Nanobody substitutions against acetone carboxylase subunit gamma

A loop tryptophan, the only one in the site, marks the surface of bacterial acetone carboxylase subunit gamma examined here, which otherwise consists largely of strands bearing aromatic and acidic side chains. All structures and binding outcomes below are predictions, with no measurements behind them.

Target sequence: MNIPGEDRTQCDVCSSLSESEYGYSKYGWPDHDVDLPDAAGSLVMVKDLKPLSERKLQLWRCPGCGAWFLYTTDYEYLTNGTEDEQFLTRLSEEEAAEYLNRPEAP

Starting nanobody: QVQLVESGGGLVQAEGSLRLSCLVSGDFVPGLFYGWYRQAPGKQREFVARIFFTHIRNYADSVRGRFTISKDNSKKTLYLQMGSLQPEDTAVYYCRLQPRFGYWGQGTQVTVSS

Predicted complex (target, then binder):
């Protein structure tokens, strides 16, 4: 029997995602790219905390076990290729509740 | 709160070597993503080297084979070993943690004379 957020070893989505996942791309340098695990694509966005920002801050949830994740992105313009970063971080129930209660930024 | 302090820069002759250090003060988190960047006068910043959580190291073509990035988690320090330095390596060098800390420090000046 699975309790949401507590038994990730039995969830097809959660067992393939660690506490922290990182994605990276660099324009012009595909050999440097690191993708998020495919399983990240199965998570569902529950709240977009910065809907108008080019630097994303979103609360995501596993539809299988109910685990919470924070999805953030960043980028940096550089002379030798723009860098784009993705971060996916597992949250506790308490951390997720704080984001759920946070007002959306314009 | 996290602070980054770059050090080890200076004046060096062409073909010389330097070792840059980046001390992380405050809450050091093992497995963070770390990089070195540089900015020459009148130019935008450029990527130099990066070390990922799993010891994956990437380098700009201009420094591959000459520079080595490493870290020592027990000392909370990121390093850049620079060898075979050339005048075009002259720049202010910056270290950076993953974007959630969002900091560009003041950097350390490296000047390579011909």
């Amino acid at each position: 029997m699975n309790i949401p957020g507590e038994d990730r070893t039995q969830c097809d989505v959660c067992s393939s995602l660690s506490e922290s996942e990182y994605g990276y791309s660099k324009y012009g340098w595909p050999d440097h790219d690191v993708d998020l695990p495919d399983a990240a694509g199965s998570l569902v966005m529950v709240k977009d905390l910065k809907p108008l920002s080019e630097r994303k801050l979103q609360l995501w949830r596993c539809p299988g076990c109910g685990a919470w994740f924070l999805y953030t992105t960043d980028y940096e313009y550089l002379t030798n290729g723009t860098e784009d970063e993705q971060f996916l971080t597992r949250l506790s129930e308490e951390e997720a509740a704080e984001y759920l209660n946070r007002p959306e930024a314009p | 709160q996290v602070q980054l302090v770059e050090s080890g820069g200076g004046l060096v002759q062409a073909e010389g070597s330097l070792r840059l250090s980046c001390l992380v003060s405050g809450d050091f988190v093992p497995g963070l993503f770390y990089g070195w960047y540089r900015q020459a006068p009148g130019k935008q910043r450029e990527f130099v080297a990066r070390i990922f959580f799993t010891h994956i190291r990437n380098y700009a073509d201009s420094v591959r084979g000459r520079f080595t990035i490493s870290k020592d988690n027990s000392k909370k320090t990121l390093y850049l070993q620079m060898g075979s330095l050339q005048p075009e390596d002259t720049a202010v060098y910056y270290c950076r943690l993953q974007p959630r800390f969002g900091y560009w420090g003041q950097g350390t000046q490296v000047t390579v004379s011909s």

Residues are numbered sequentially along each chain, not by an antibody scheme. In the starting model, the nanobody's framework met target Trp29, His32, Glu83 and the loop from Leu78 to Asn80. Of its binding loops, CDR1 and CDR2 covered target Tyr22 and Tyr24, while CDR3 reached Glu76, Glu85 and Phe87. Each mutant was made from, and compared with, the best design so far.

The first mutant changed glutamine 98 to histidine, proline 99 to histidine and glycine 102 to arginine, all in CDR3, and was predicted to strengthen binding. Where glycine had made no steady contact, Arg102 formed salt bridges with target Asp74 and Glu76 and a hydrogen bond to the Tyr75 backbone, despite the like charge of target Arg55 nearby. Positions 98 and 99 largely gave up their packing against target Phe87, but His98 hydrogen-bonded to Glu85. Better pairing with the acidic strands probably helped, although no substitution was isolated. All three were carried forward.

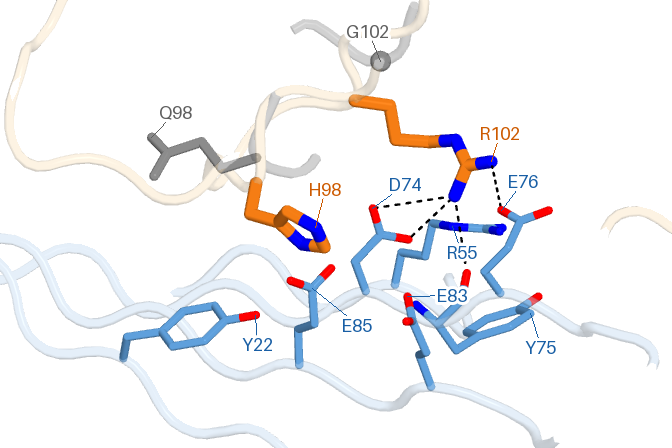
Binder glutamine 98 to histidine and glycine 102 to arginine near target Asp74, Glu76 and Glu85, with old side chains gray, new ones orange and target residues blue. Here and below, any dashes link polar atoms that lie close in one sampled model; the text goes by what most predictions agree on, which may be fewer bonds.

Changing arginine 96 to tyrosine and arginine 102 to histidine was expected to reduce affinity sharply. These CDR3 arginines had between them paired with target Asp74, Glu76 and Glu85, and the mutant could not be placed with confidence. Largely neutral rings presumably suited those carboxylates poorly.

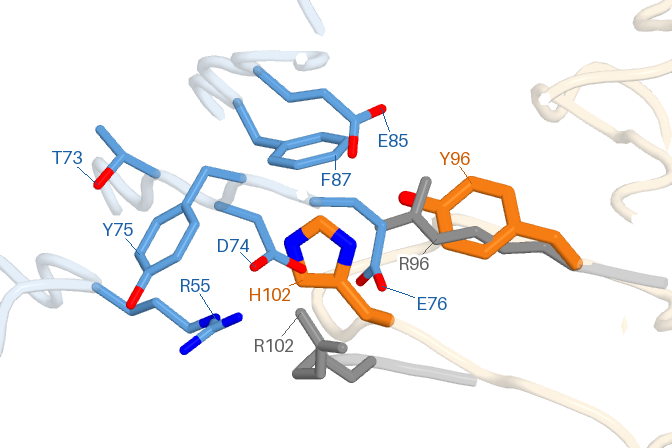
Arginine 96 to tyrosine and arginine 102 to histidine, laid onto the earlier pose near target Asp74, Glu76 and Glu85.

Phenylalanine 52 to isoleucine, in CDR2, was inferior by the score. The ring had no steady target contact in the best design so far, so the contacts did not explain why the mutant's placement became uncertain.

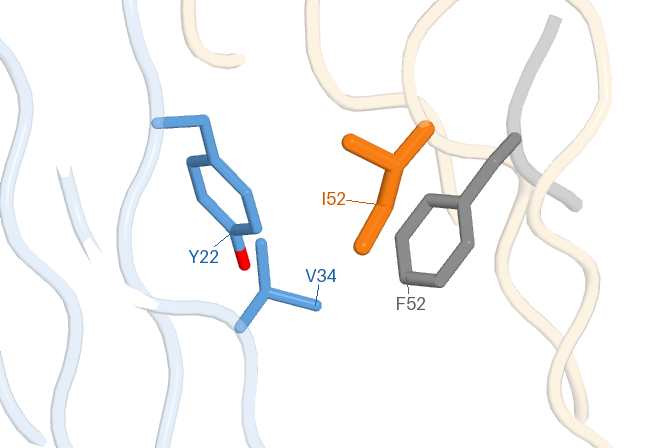
Phenylalanine 52 to isoleucine beside target Tyr22 and Val34.

Phenylalanine 53 to arginine with tyrosine 59 to histidine, also in CDR2, was expected to enhance affinity, and both were kept. Position 53 made no lasting contact before or after, and position 59 went from grazing target Trp29 to grazing His32. The benefit may have been indirect: binder Arg96 switched from target Asp74 to Glu83, binder Arg50 left Glu83 and bonded to the His32 backbone, and binder His98 gained a hydrogen bond to target Tyr22.

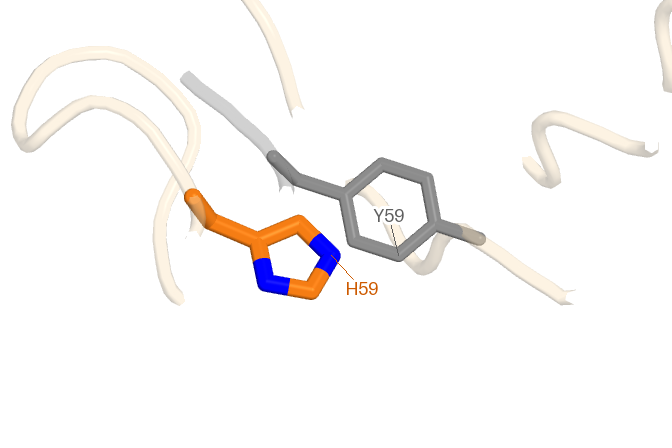
Tyrosine 59 to histidine, with no target residue close enough to draw.

A mutant combining phenylalanine 33 to isoleucine, histidine 98 to asparagine and arginine 100 to lysine was predicted to weaken binding. In CDR1, Ile33 held target Tyr22 but lost Val34, while Asn98 kept the hydrogen bond to target Glu85 but not that to Tyr22. Lys100 left target Phe87 for Leu70, Thr72, Thr89 and a salt bridge with Glu95. The new contacts apparently did not repay the losses.

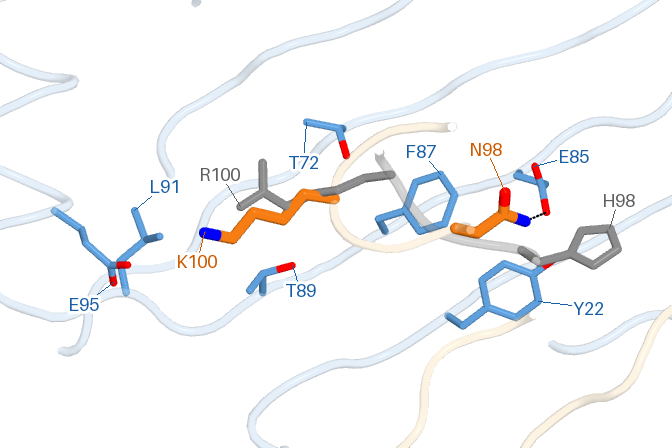
Arginine 100 to lysine and histidine 98 to asparagine near target Tyr22, Glu85, Phe87 and Glu95.

Arginine 100 to proline was far inferior by the score. The arginine had rested against target Phe87, and no reliable binding mode remained. Proline may have both removed that packing and constrained the CDR3 backbone unfavorably.

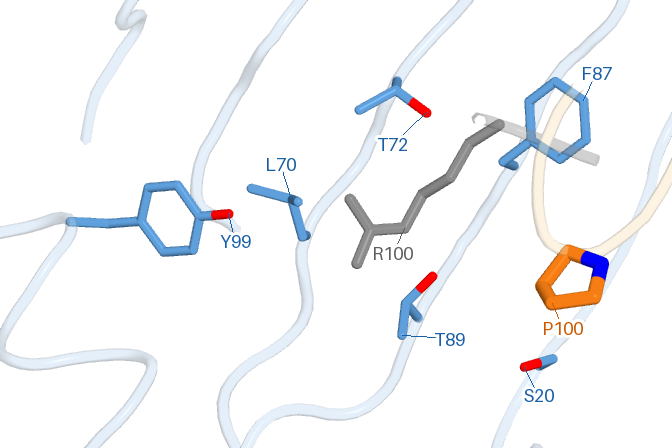
Arginine 100 to proline, laid onto the earlier pose near target Leu70, Thr72 and Phe87.

Together, arginine 50 to histidine, asparagine 58 to serine and arginine 96 to tyrosine were predicted to weaken binding greatly. In CDR2, Arg50 had hydrogen-bonded to target Tyr24 and the His32 backbone, and Asn58 had lain against His32. Binder Arg96 had paired with target Glu83 and Glu85. The mutant had no dependable pose, and the loss could not be assigned to one substitution.

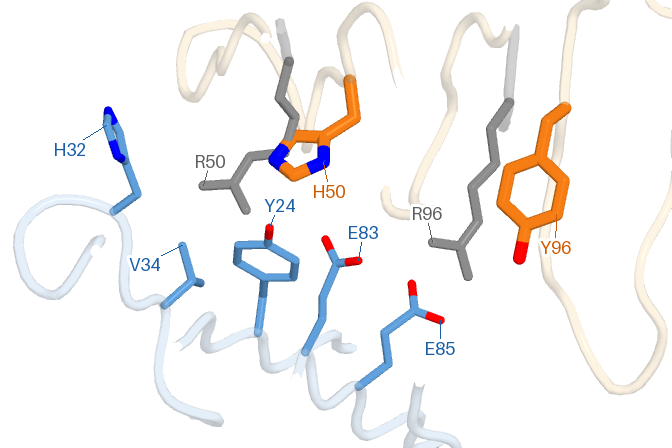
Arginine 50 to histidine and arginine 96 to tyrosine near target Tyr24, His32, Glu83 and Glu85.

With histidine 98 to tryptophan and histidine 99 to methionine, a large reduction in affinity was expected. His99 had only brushed target Phe87, whereas His98 had hydrogen-bonded to target Tyr22 and Glu85. A bulky indole may not have fitted that polar arrangement, though the modelled complex was too uncertain to tell.

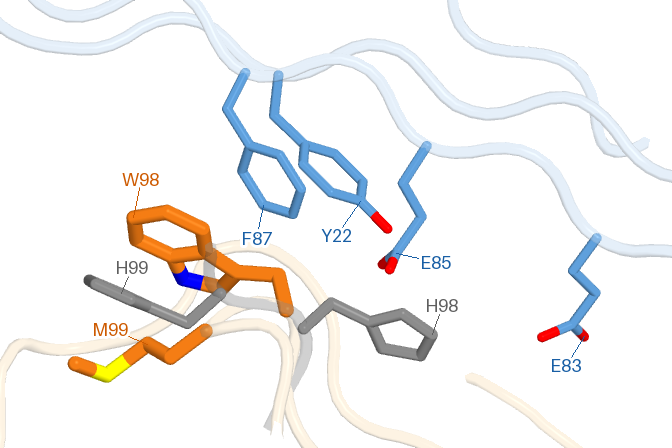
Histidine 98 to tryptophan and histidine 99 to methionine near target Tyr22, Glu85 and Phe87.

Arginine 50 to phenylalanine was predicted to weaken binding severely, leaving no convincing pose. Arginine had offered target Tyr24 both packing and a hydrogen bond, and a rigid, nonpolar ring was probably a poor replacement in shape as well as chemistry.

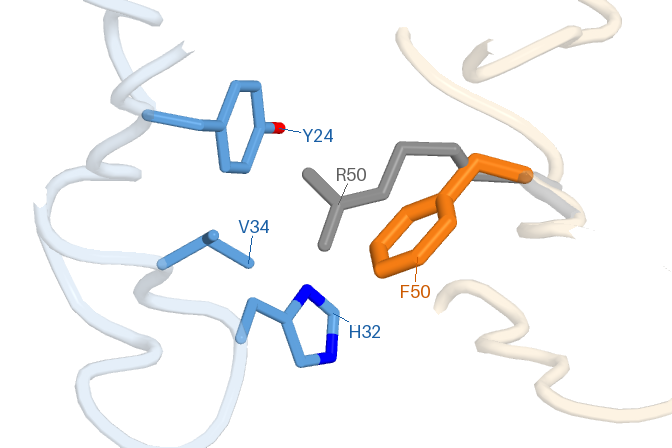
Arginine 50 to phenylalanine, laid onto the earlier pose near target Tyr24, His32 and Val34.

Histidine 98 to phenylalanine with arginine 100 to tyrosine proved far inferior by the score and could not be docked reliably. Phenylalanine lacks the ring nitrogens that had bonded to target Tyr22 and Glu85, although replacing the arginine beside target Phe87 may also have mattered.

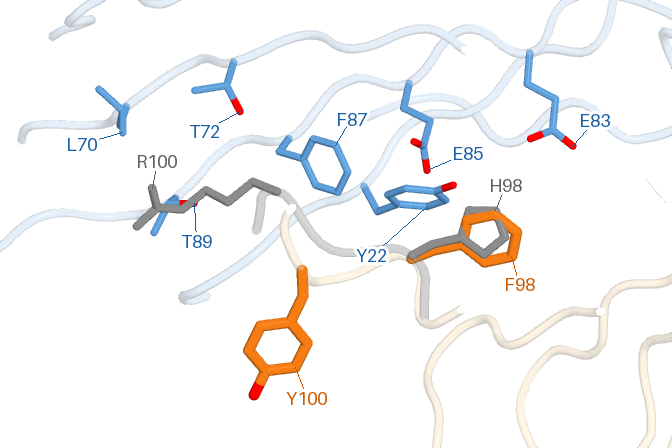
Histidine 98 to phenylalanine and arginine 100 to tyrosine, laid onto the earlier pose near target Tyr22, Glu85 and Phe87.

Arginine 50 to lysine with arginine 102 to lysine was expected to reduce affinity greatly. Lys102 retained the salt bridges to target Asp74 and Glu76. Lys50 still lay against target Tyr24 but lost the hydrogen bonds to it and to the His32 backbone. Since both charges were preserved, the result suggested that arginine's broad guanidinium group mattered at one or both positions.

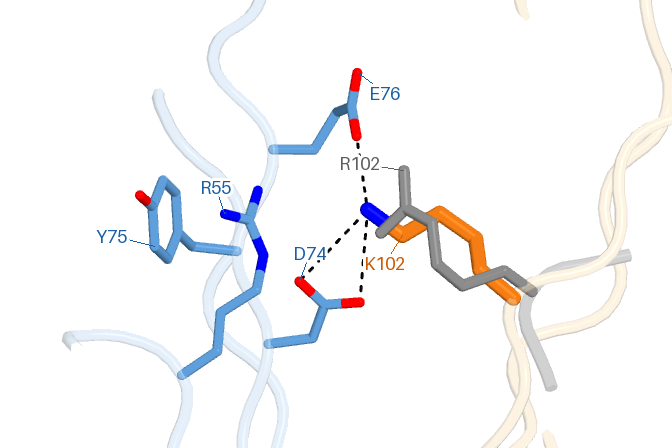
Arginine 102 to lysine near target Arg55, Asp74 and Glu76.

For asparagine 58 to leucine, arginine 96 to leucine and arginine 102 to glutamate, much weaker binding was predicted, with no trustworthy pose. Both positive partners of target Asp74, Glu76, Glu83 and Glu85 were gone, and the new glutamate was probably repelled.

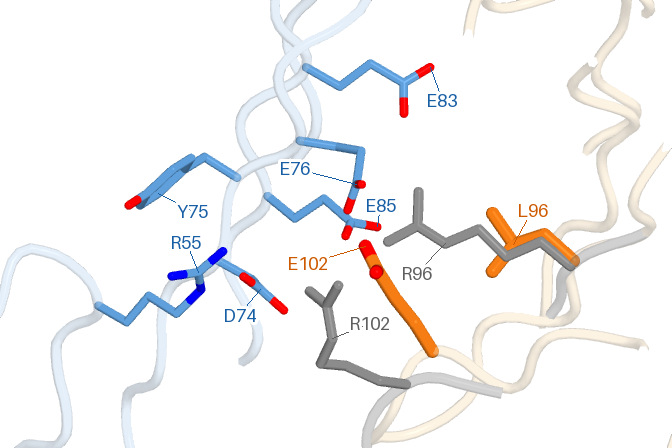
Arginine 102 to glutamate and arginine 96 to leucine, laid onto the earlier pose near target Asp74, Glu76, Glu83 and Glu85.

Asparagine 58 to phenylalanine, histidine 59 to arginine and arginine 100 to leucine gave a mutant far inferior by the score. The old residues had touched target His32 and Phe87, but with the new placement uncertain, the contacts offered no specific cause.

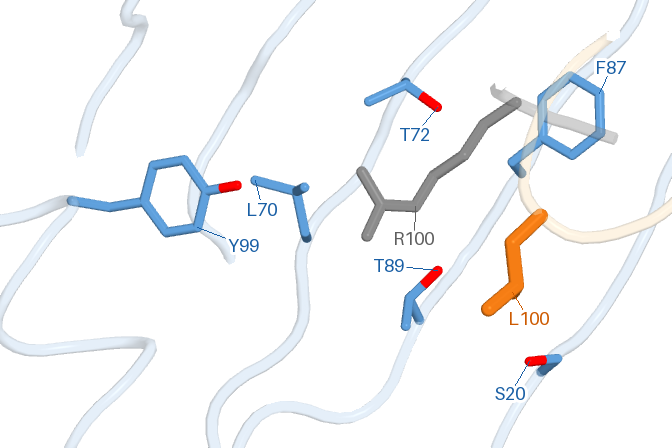
Arginine 100 to leucine, laid onto the earlier pose near target Leu70, Thr72 and Phe87.

On its own, arginine 96 to tyrosine was expected to reduce affinity steeply. This substitution sufficed to leave the pose unresolved, most likely because tyrosine could not replace the salt bridges to target Glu83 and Glu85.

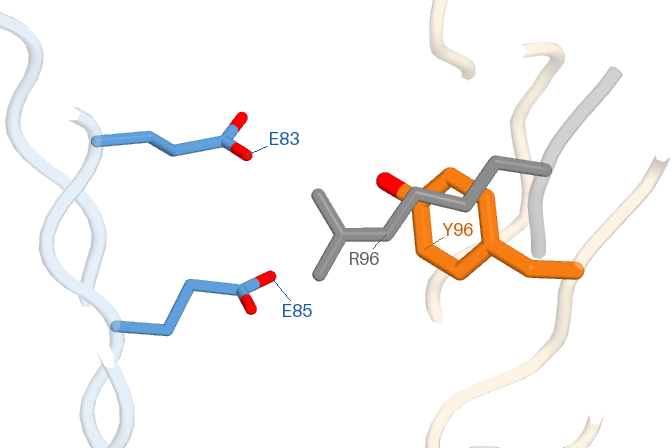
Arginine 96 to tyrosine beside target Glu83 and Glu85.

Phenylalanine 33 to tryptophan with arginine 96 to lysine was predicted to weaken binding greatly. The nanobody adopted a different pose, with Trp33 on target Ser20 and Phe87 instead of Tyr22 and Val34, and Lys96 paired with target Asp74 instead of Glu83 and Glu85. Either substitution could have driven the shift.

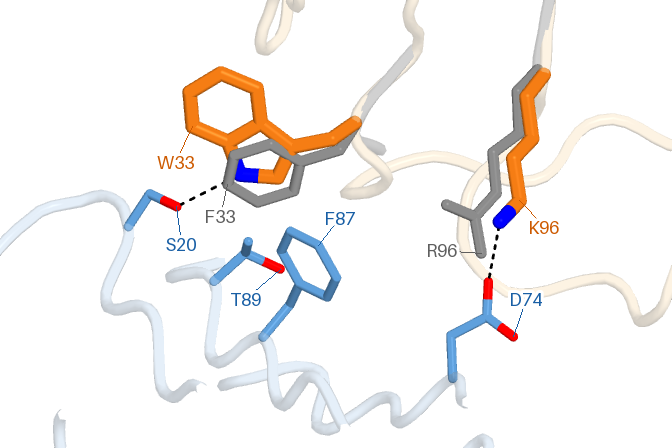
Phenylalanine 33 to tryptophan and arginine 96 to lysine near target Ser20, Asp74 and Phe87, with the old binder laid onto the new pose.

The combination of arginine 50 to isoleucine, asparagine 58 to serine and arginine 100 to phenylalanine was inferior by the score. Ile50 kept only the packing against target Tyr24, Phe100 scarcely reached target Phe87, and binder Arg102 traded target Asp74 for Glu85. Ser58 added a hydrogen bond to target His32, perhaps one reason the setback was smaller than in the other mutants at position 50.

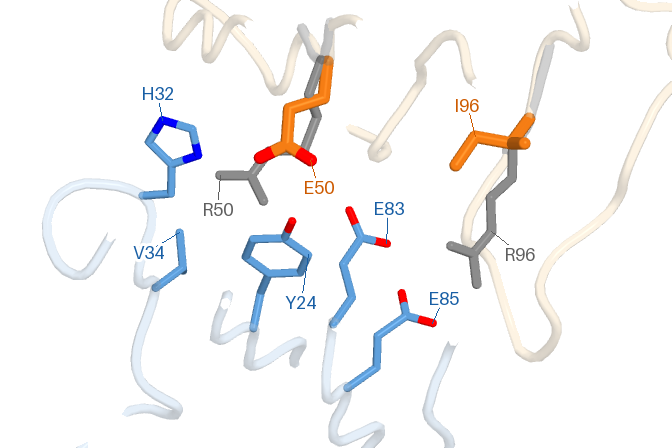
Arginine 100 to phenylalanine.



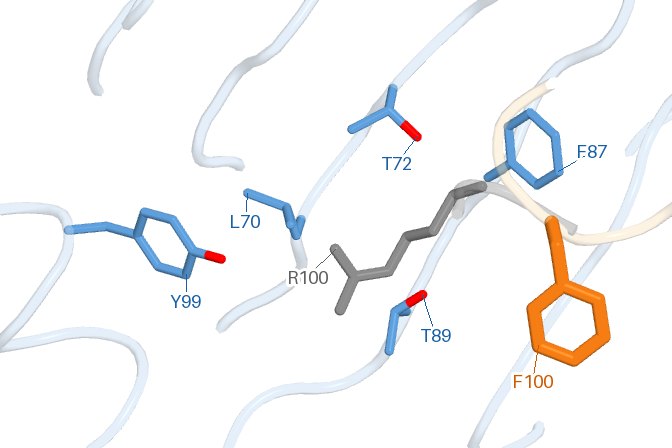

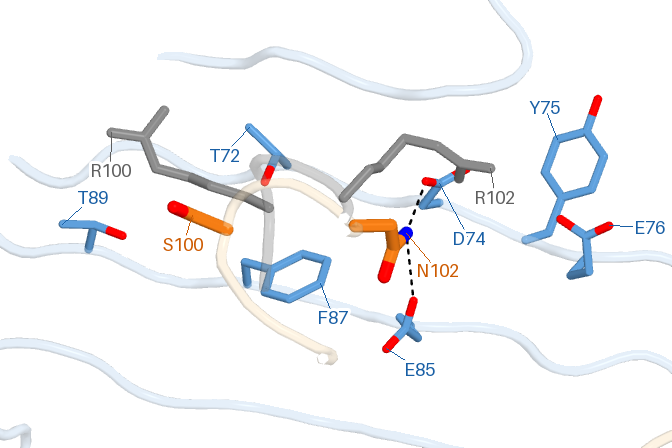



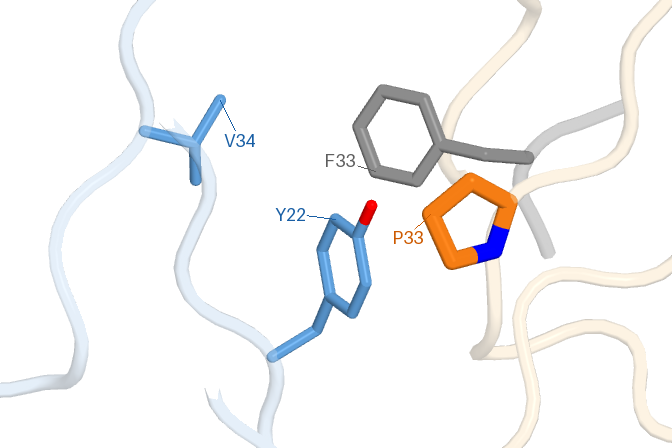

QVQLVESGGGLVQAEGSLRLSCLVSGDFVPGLPYGWYRQAPGKQREFVARIFRTHIRNHADSVRGRFTISKDNSKKTLYLQMGSLQPEDTAVYYCRLHHRFRYWGQGTQVTVSS



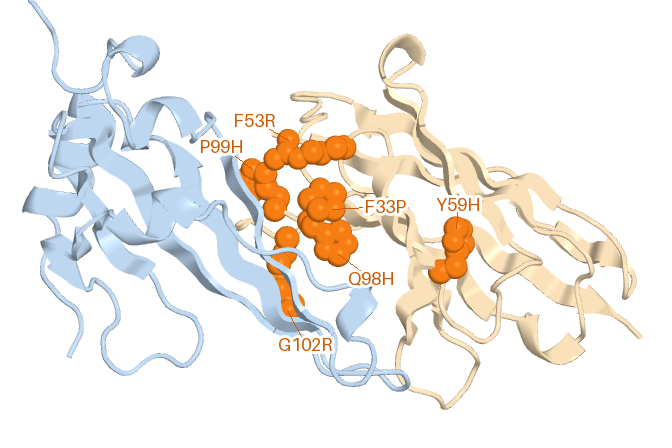